Fitting a helical minibinder to the psi subunit of DNA polymerase III

A surface that mixes acidic and hydrophobic side chains poses a double problem: a binder must cover the nonpolar groups without cutting the nearby carboxylates off from water or a polar partner. The site on DNA polymerase III subunit psi from Polynucleobacter was such a surface, and the starting point was an 80-residue helical minibinder. All structures and outcomes described here are computed predictions, untested by experiment.

Target sequence: MNTLSNSNSALLKEMGISEWVAKDSAQAPQIEEPTPVSSQAKPRGIWWFFGIKPKGDAEILFQNLIRVLGLDSKEWLWCEPANKAKLARPDEALPVISIAFGGQAVQAMTGERDPLEELRDTILELNREGLEEIPLVPSFTLEHFIARPQDKRLLWQDLLLAKSVLHSL

Starting binder: MRRRVKKIAKRFIEESEEYIREAFAKSPLNPYEFFKIIREFKRRYRRALKREGVPVDEEEERRVMKYLRKFMKELRRENQ

Predicted structure:
Amino acid sequence: MNTLSNSNSALLKEMGISEWVAKDSAQAPQIEEPTPVSSQAKPRGIWWFFGIKPKGDAEILFQNLIRVLGLDSKEWLWCEPANKAKLARPDEALPVISIAFGGQAVQAMTGERDPLEELRDTILELNREGLEEIPLVPSFTLEHFIARPQDKRLLWQDLLLAKSVLHSL
Amino acid sequence: MRRRVKKIAKRFIEESEEYIREAFAKSPLNPYEFFKIIREFKRRYRRALKREGVPVDEEEERRVMKYLRKFMKELRRENQ
């Protein structure tokens, strides 16, 4: 896992997480403008986000996440786990990566009951007939990251894992 | 019947661990490759049960796949 120079510093700043800079410290991160003037290709695919719809500060965090990932409105959807049965493959056969925010969402979408701390840093399959090949990255709730800003490094790690998997699809 | 399931699971786990070690020795494990390997192991485990005339117990299957997922996670960390 050595995908180093891909605007990591800009991502950290967009998410308001300056503590992450210390890990890649003075040498690795390039500071780029928040506006997308770069010709760097973004990952192609559809992002599925699972969890209870965020409100307040968590919604702001989610919108920042979308902006940092460079996703157009057609490149993502939010699905509450209660609506899992309504999911369908994208018509264009684009690859799909998913993230579930919180242990309840992870359990509902995958059937895994283990503590989230044991499930993170791994990739699970969707427990939905016909969609099992779609990878899922478990993460904490967005509200968790609001309440515990020091954990936003873990959100970043989960996002990097999801991007890495999407690039390999 | 439970004894046979346990023997099947044990043999399957041992063979799967060996496969994982050999795959990792050839190249660093890509997270997507891990995901694909786990899905393939699920299919192979079900075939092994079928060959022995044993029905799939979803809870036991989940425990077997969880073990293998943890094994791969540990192996990845040991080689970082």

In the starting model, Pro31, Tyr32 and Phe35 on the binder's second helix covered a patch that included target Ile123, Leu161 and Val165. Lysines and arginines on the second and third helices paired with surrounding target carboxylates. Each round applied a set of swaps to the baseline, the best design up to that point.

Round 1 combined F35L, K73E and R77F, and the variant was predicted to bind far more weakly. No reliable bound arrangement emerged. In the baseline, binder Phe35 lay against target Ile123, Leu124, Glu125, Glu133 and Pro135, while Lys73 hydrogen-bonded to the target backbone at Glu118 and Arg120; Arg77 had no lasting contact. Leucine offers less surface than a phenyl ring and glutamate cannot donate those hydrogen bonds, so either swap could have been responsible.

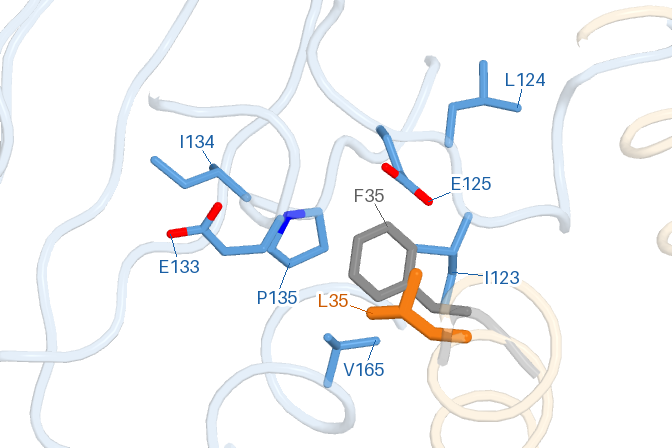
The F35L swap near target Ile123, Leu124, Glu125 and Pro135, with the old side chain in gray, the new one in orange and target residues in blue. Dashes in these pictures mark polar contacts in a single prediction; the text follows the consensus of the predictions, so the two can differ.

With F35I, R39K and R76N in round 2, computed binding went down steeply, and the binder could not be placed with confidence. Binder Arg39 had formed a salt bridge with target Glu125, and Arg76 another with target Asp121. Lysine kept the first charge at shorter reach, asparagine removed the second, and isoleucine put a branched chain where a flat ring had been. Their effects could not be separated.

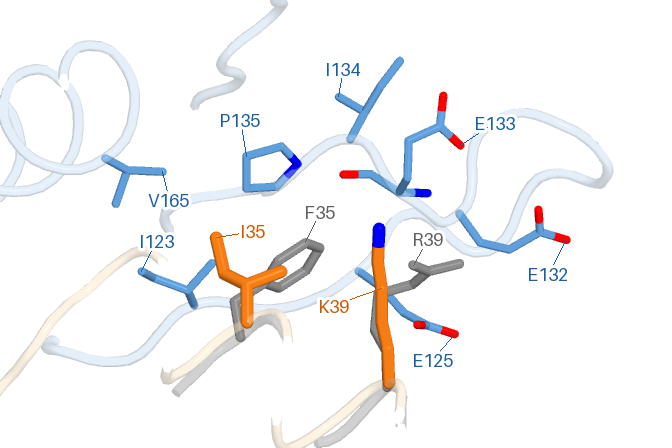
F35I and R39K, overlaid on the baseline pose, near target Ile123, Glu125, Glu133 and Pro135.

Round 3 introduced F35N, R39E and E59Y, which were predicted to impair binding severely. The complex was again poorly defined. Asparagine put a polar amide at a packing position, Glu39 would probably have repelled target Glu125, and tyrosine could not reproduce the salt bridge from binder Glu59 to target Arg113.

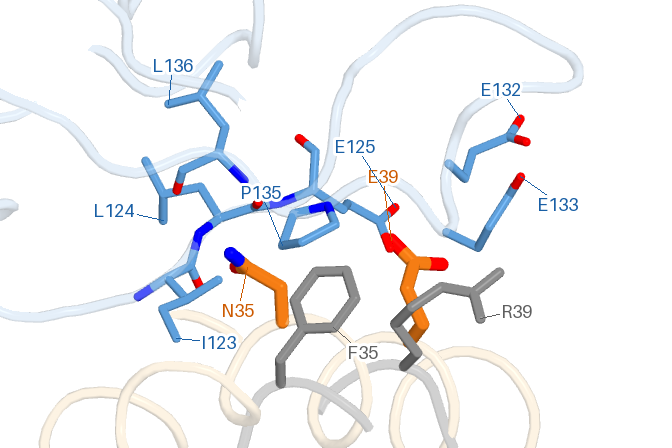
F35N and R39E, overlaid on the baseline pose, near target Ile123, Leu124, Glu125 and Glu133.

The round 4 variant, carrying Y32F, R39M and K42P, was expected to be a much weaker binder and gave no dependable complex. Binder Tyr32 had rested on target Val165, Ser168 and Leu169, and both Arg39 and Lys42 had paired with target Glu125. Losing both charges was a plausible cause, as was placing proline, which lacks a backbone NH, inside a helix. The starting design remained the baseline.

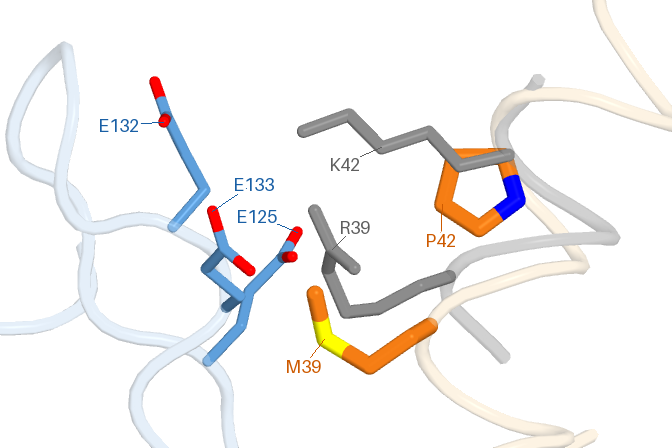
R39M and K42P beside target Glu125, Glu132 and Glu133.

Round 5 combined E15V, E52K and M72Y, and the variant was predicted to bind more tightly. It became the baseline. These positions, one on each helix, made no persistent target contact before or after, so direct contacts did not explain the gain. The binder did shift on the target, perhaps because the swaps altered its own packing.

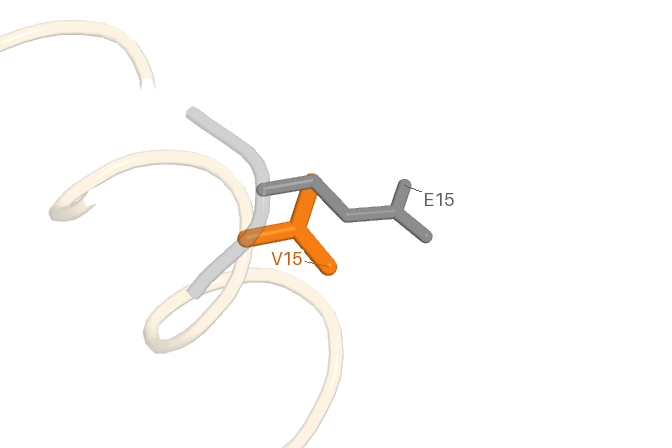
The E15V swap, with no target residue near enough to be shown.

In round 6, F35M and R76K sent computed binding sharply down. Binder Met35 still touched target Ile123 and Glu125 but not Leu124, Glu133 or Pro135. Lys76 kept the salt bridge to target Asp121 but lost the arginine's hydrogen bond to that residue's backbone. As the binder moved, its Arg62 gained a salt bridge to target Asp114, while its Lys42 parted from target Glu125 and its Tyr32 from target Ser168. Preserving hydrophobicity and charge was apparently not enough when shape changed.

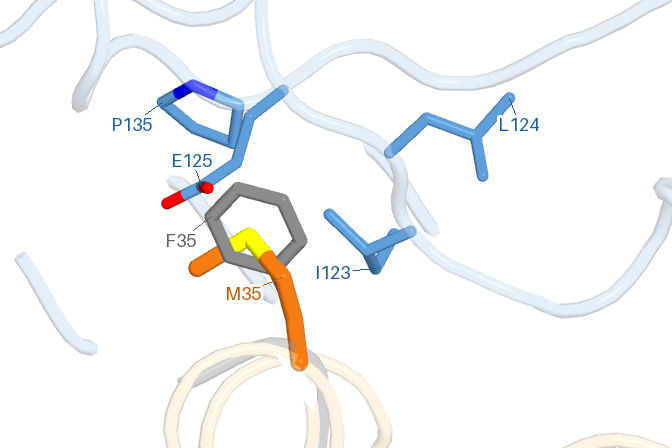
F35M near target Ile123, Leu124, Glu125 and Pro135, with the baseline overlaid on the new pose.

Round 7 brought K26E, R39M and E58K, and the design was predicted to bind more weakly. Binder Arg39 had paired with target Glu125, packed against Glu132 and Glu133, and hydrogen-bonded to the Glu132 backbone. Met39 merely leaned on Glu125, and in the shifted pose binder Pro31 left target Ile123. Positions 26 and 58 stayed clear of the target, making the lost arginine the likeliest cause.

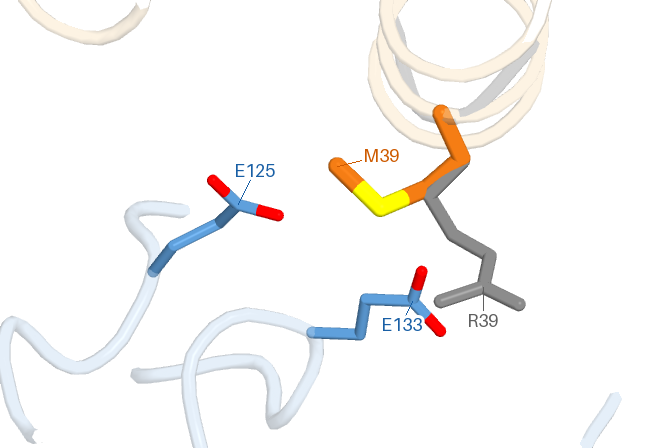
R39M near target Glu125 and Glu133, with the baseline overlaid on the new pose.

After E14K and K26E in round 8, computed binding was essentially unchanged, and the round 5 baseline was kept. Neither first-helix position engaged the target with either charge, although the pose moved. This suggested that K26E had contributed little to the preceding decline.

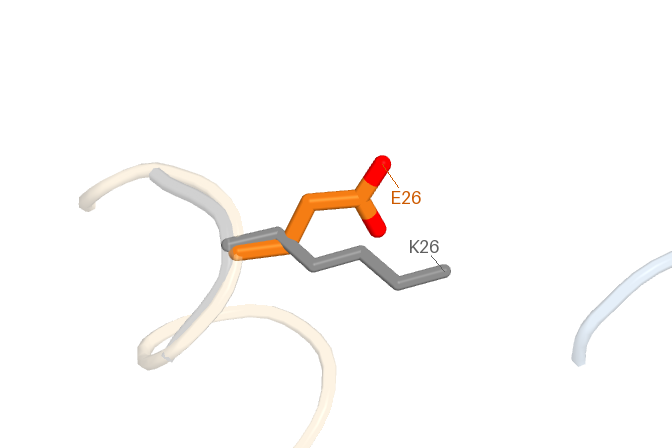
K26E, with the baseline overlaid on the new pose and no target residue near enough to be shown.

Round 9 introduced R11G and F41L, which were predicted to improve binding, and both were carried forward. Neither position held a stable contact with the target in either design, so the contacts left this result unexplained. The pose shifted, possibly through a change in how the binder's helices fitted together.

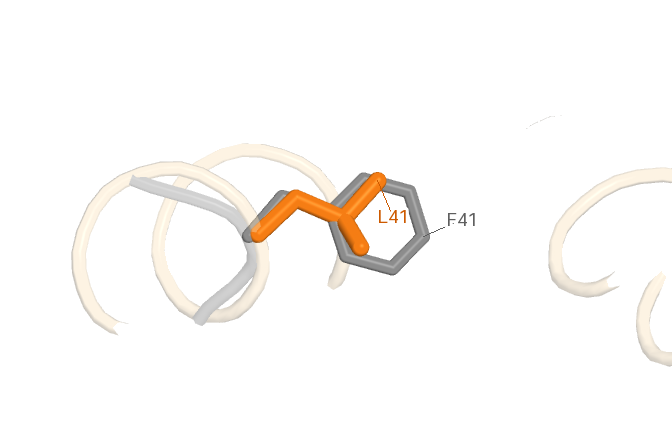
The F41L swap, with no target residue near enough to be shown.

The round 10 variant, with R39M and R51E, was expected to be a weaker binder and was set aside. Binder Met39 packed against target Glu125 and Glu133 as arginine had, but the salt bridge to Glu125 was gone. Position 51 made no contact in either form. Together with round 7, this pointed to the value of the charge at position 39, though Glu51 also made the binder less positive toward an acidic site.

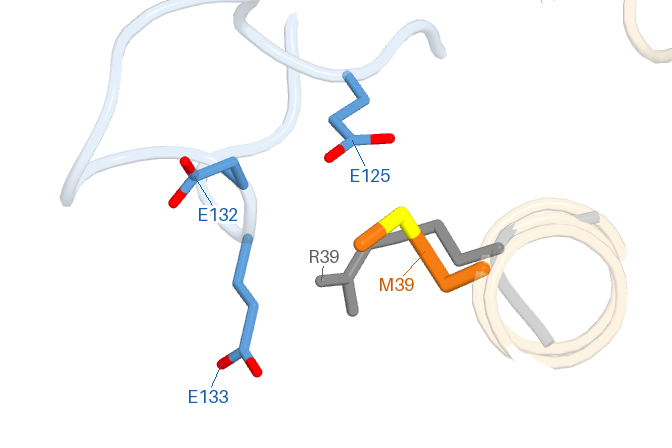
R39M beside target Glu125, Glu132 and Glu133.

Y32F, F35K and E59H, in round 11, were predicted to impair binding greatly, leaving no well-defined complex. Lysine at binder position 35 would have brought a charge against target Ile123, Leu124 and Pro135, a cost that nearby glutamates might not repay. Histidine removed the negative partner of target Arg113. Any effect of deleting the Tyr32 hydroxyl was hidden among these changes.

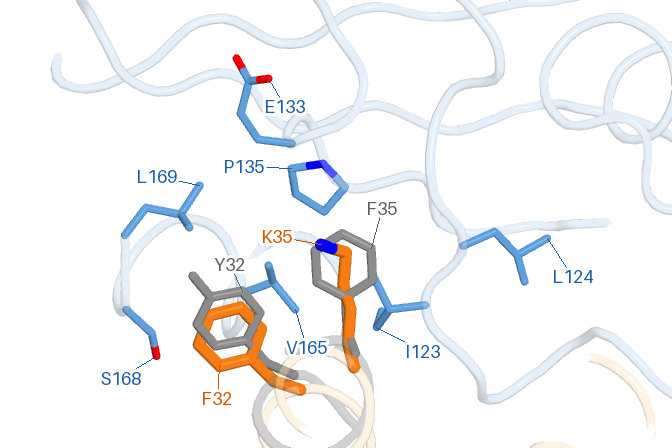
F35K and Y32F near target Ile123, Pro135, Val165, Ser168 and Leu169.

Round 12 combined F35S, R39H and E59L, and computed binding fell a long way, with no trustworthy pose. Serine was presumably too small and polar to cover the surface beneath binder Phe35. Mostly neutral histidine and nonpolar leucine were also unlikely to replace the salt bridges to target Glu125 and Arg113, respectively.

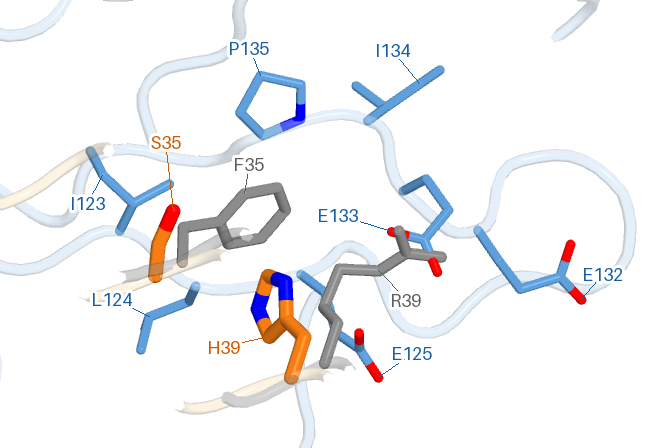
F35S and R39H near target Ile123, Leu124, Glu125 and Glu133.

With Y32F, K36E and E58K in round 13, computed binding went up, and the variant became the baseline. The binder settled into a different position. Its Phe32 kept target Val165 and Ser168 and exchanged Leu169 for Ser164, Lys58 made a new salt bridge with target Glu132, and position 36 remained out of contact. Binder Phe35 moved off target Leu124, Glu125 and Pro135 and onto Val165, Pro31 reached target Asp121, and Arg39 hydrogen-bonded to the backbone of target Ser168.

The new salt bridge and rearranged aromatic packing might both have helped, but no swap was isolated. Y32F and E58K had each appeared in rejected variants, a reminder that the outcome of a group says little about any one member.

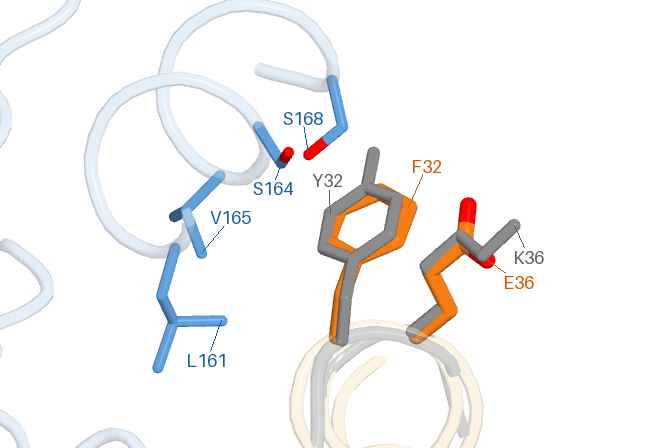
Y32F and K36E near target Leu161, Ser164, Val165 and Ser168, with the earlier binder overlaid on the new pose.

Round 14 brought E22R, P31E and R51E, and the design was predicted to bind much more weakly. It found no convincing position on the target. Of the replaced residues, only Pro31 had been at the interface, against target Asp121 and Leu161. A glutamate there would have faced both a like charge and a nonpolar side chain, which made P31E the main suspect.

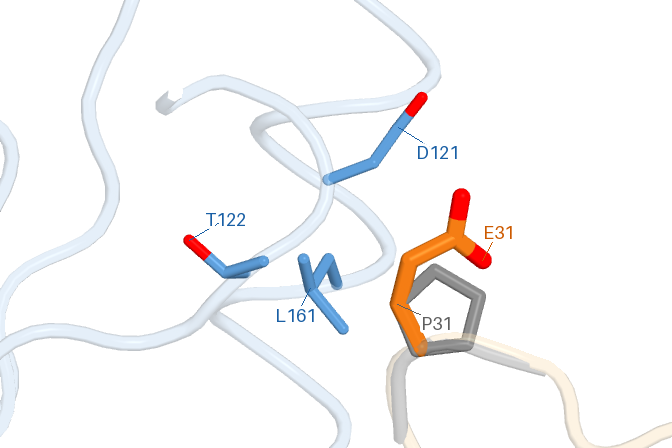
P31E, overlaid on the baseline pose, near target Asp121, Thr122 and Leu161.

In round 15, F35M, R69H and Y72K gave what was expected to be a far weaker binder, of uncertain placement. Binder Phe35 had spanned target Ile123 and Val165. Arg69 had paired with target Glu112 while lying across Thr122 and Leu124, and Tyr72 had by now come to rest on Thr122 as well. The swaps probably disturbed packing on both contact helices and removed a salt bridge besides.

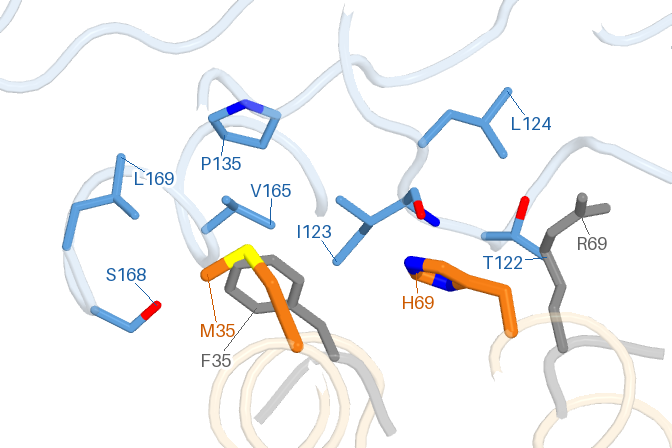
F35M and R69H near target Thr122, Ile123, Leu124 and Val165.

Round 16 introduced P31Y, F35L and K73R, which were predicted to impair binding heavily, and no reliable complex resulted. Tyrosine may have been too bulky for the place binder Pro31 occupied, and leucine again removed the ring at position 35. Binder Lys73 had touched target Thr122 and hydrogen-bonded to the Arg120 backbone; arginine kept the charge but offered a different geometry.

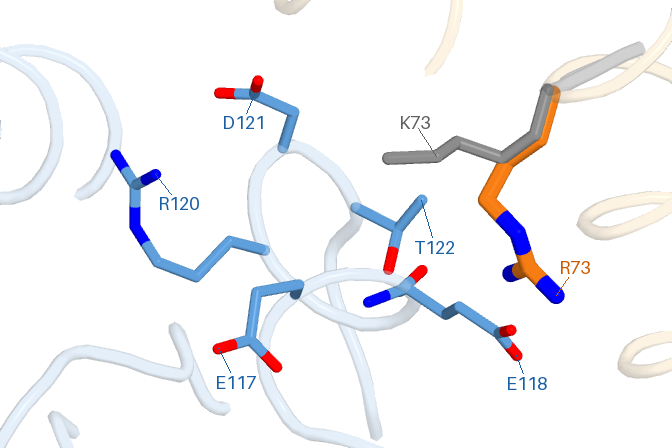
K73R, overlaid on the baseline pose, near target Glu118, Arg120, Asp121 and Thr122.

The round 13 design was therefore the best overall, with a confidently modelled interface, and was predicted to bind far more tightly than the start. It carried E15V, E52K and M72Y from round 5, R11G and F41L from round 9, and Y32F, K36E and E58K from round 13.

Final binder: MRRRVKKIAKGFIEVSEEYIREAFAKSPLNPFEFFEIIRELKRRYRRALKRKGVPVDKEEERRVMKYLRKFYKELRRENQ

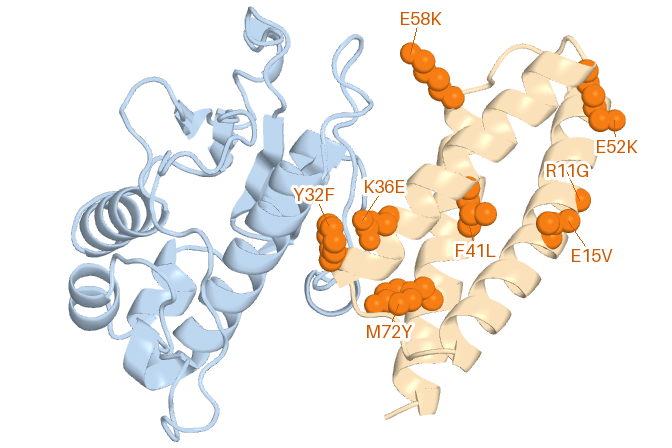
The whole final complex, with the target in pale blue, the binder in pale orange and side chains that differ from the start as orange spheres.

For this target, the predictions favored a nonpolar center on the binder's second helix: compact Pro31 against target Asp121 and Leu161, an aromatic ring at position 32 over target Val165 and Ser168, and Phe35 across target Ile123 and Val165. Every variant that replaced Phe35, even with another hydrophobic residue, was predicted to bind far more weakly, although each carried other swaps too. Changes outside the interface were also worth exploring, since some accompanied predicted gains.

Around that center, the predictions favored long, positively charged side chains. Binder Lys42, Arg46 and Lys58 paired with target Glu125, Glu133 and Glu132, respectively, Lys66 and Arg69 with target Glu112, and Arg76 with target Asp121. Binder Arg39 and Lys73 supplied hydrogen bonds to the target backbone, and Tyr72 added packing on target Thr122. The changes to avoid, as far as grouped swaps could show, were losing the ring at position 35, replacing Arg39, putting acidic or bulky residues at position 31, introducing proline in the middle of a contact helix, and neutralizing or reversing the positive charges that faced the target.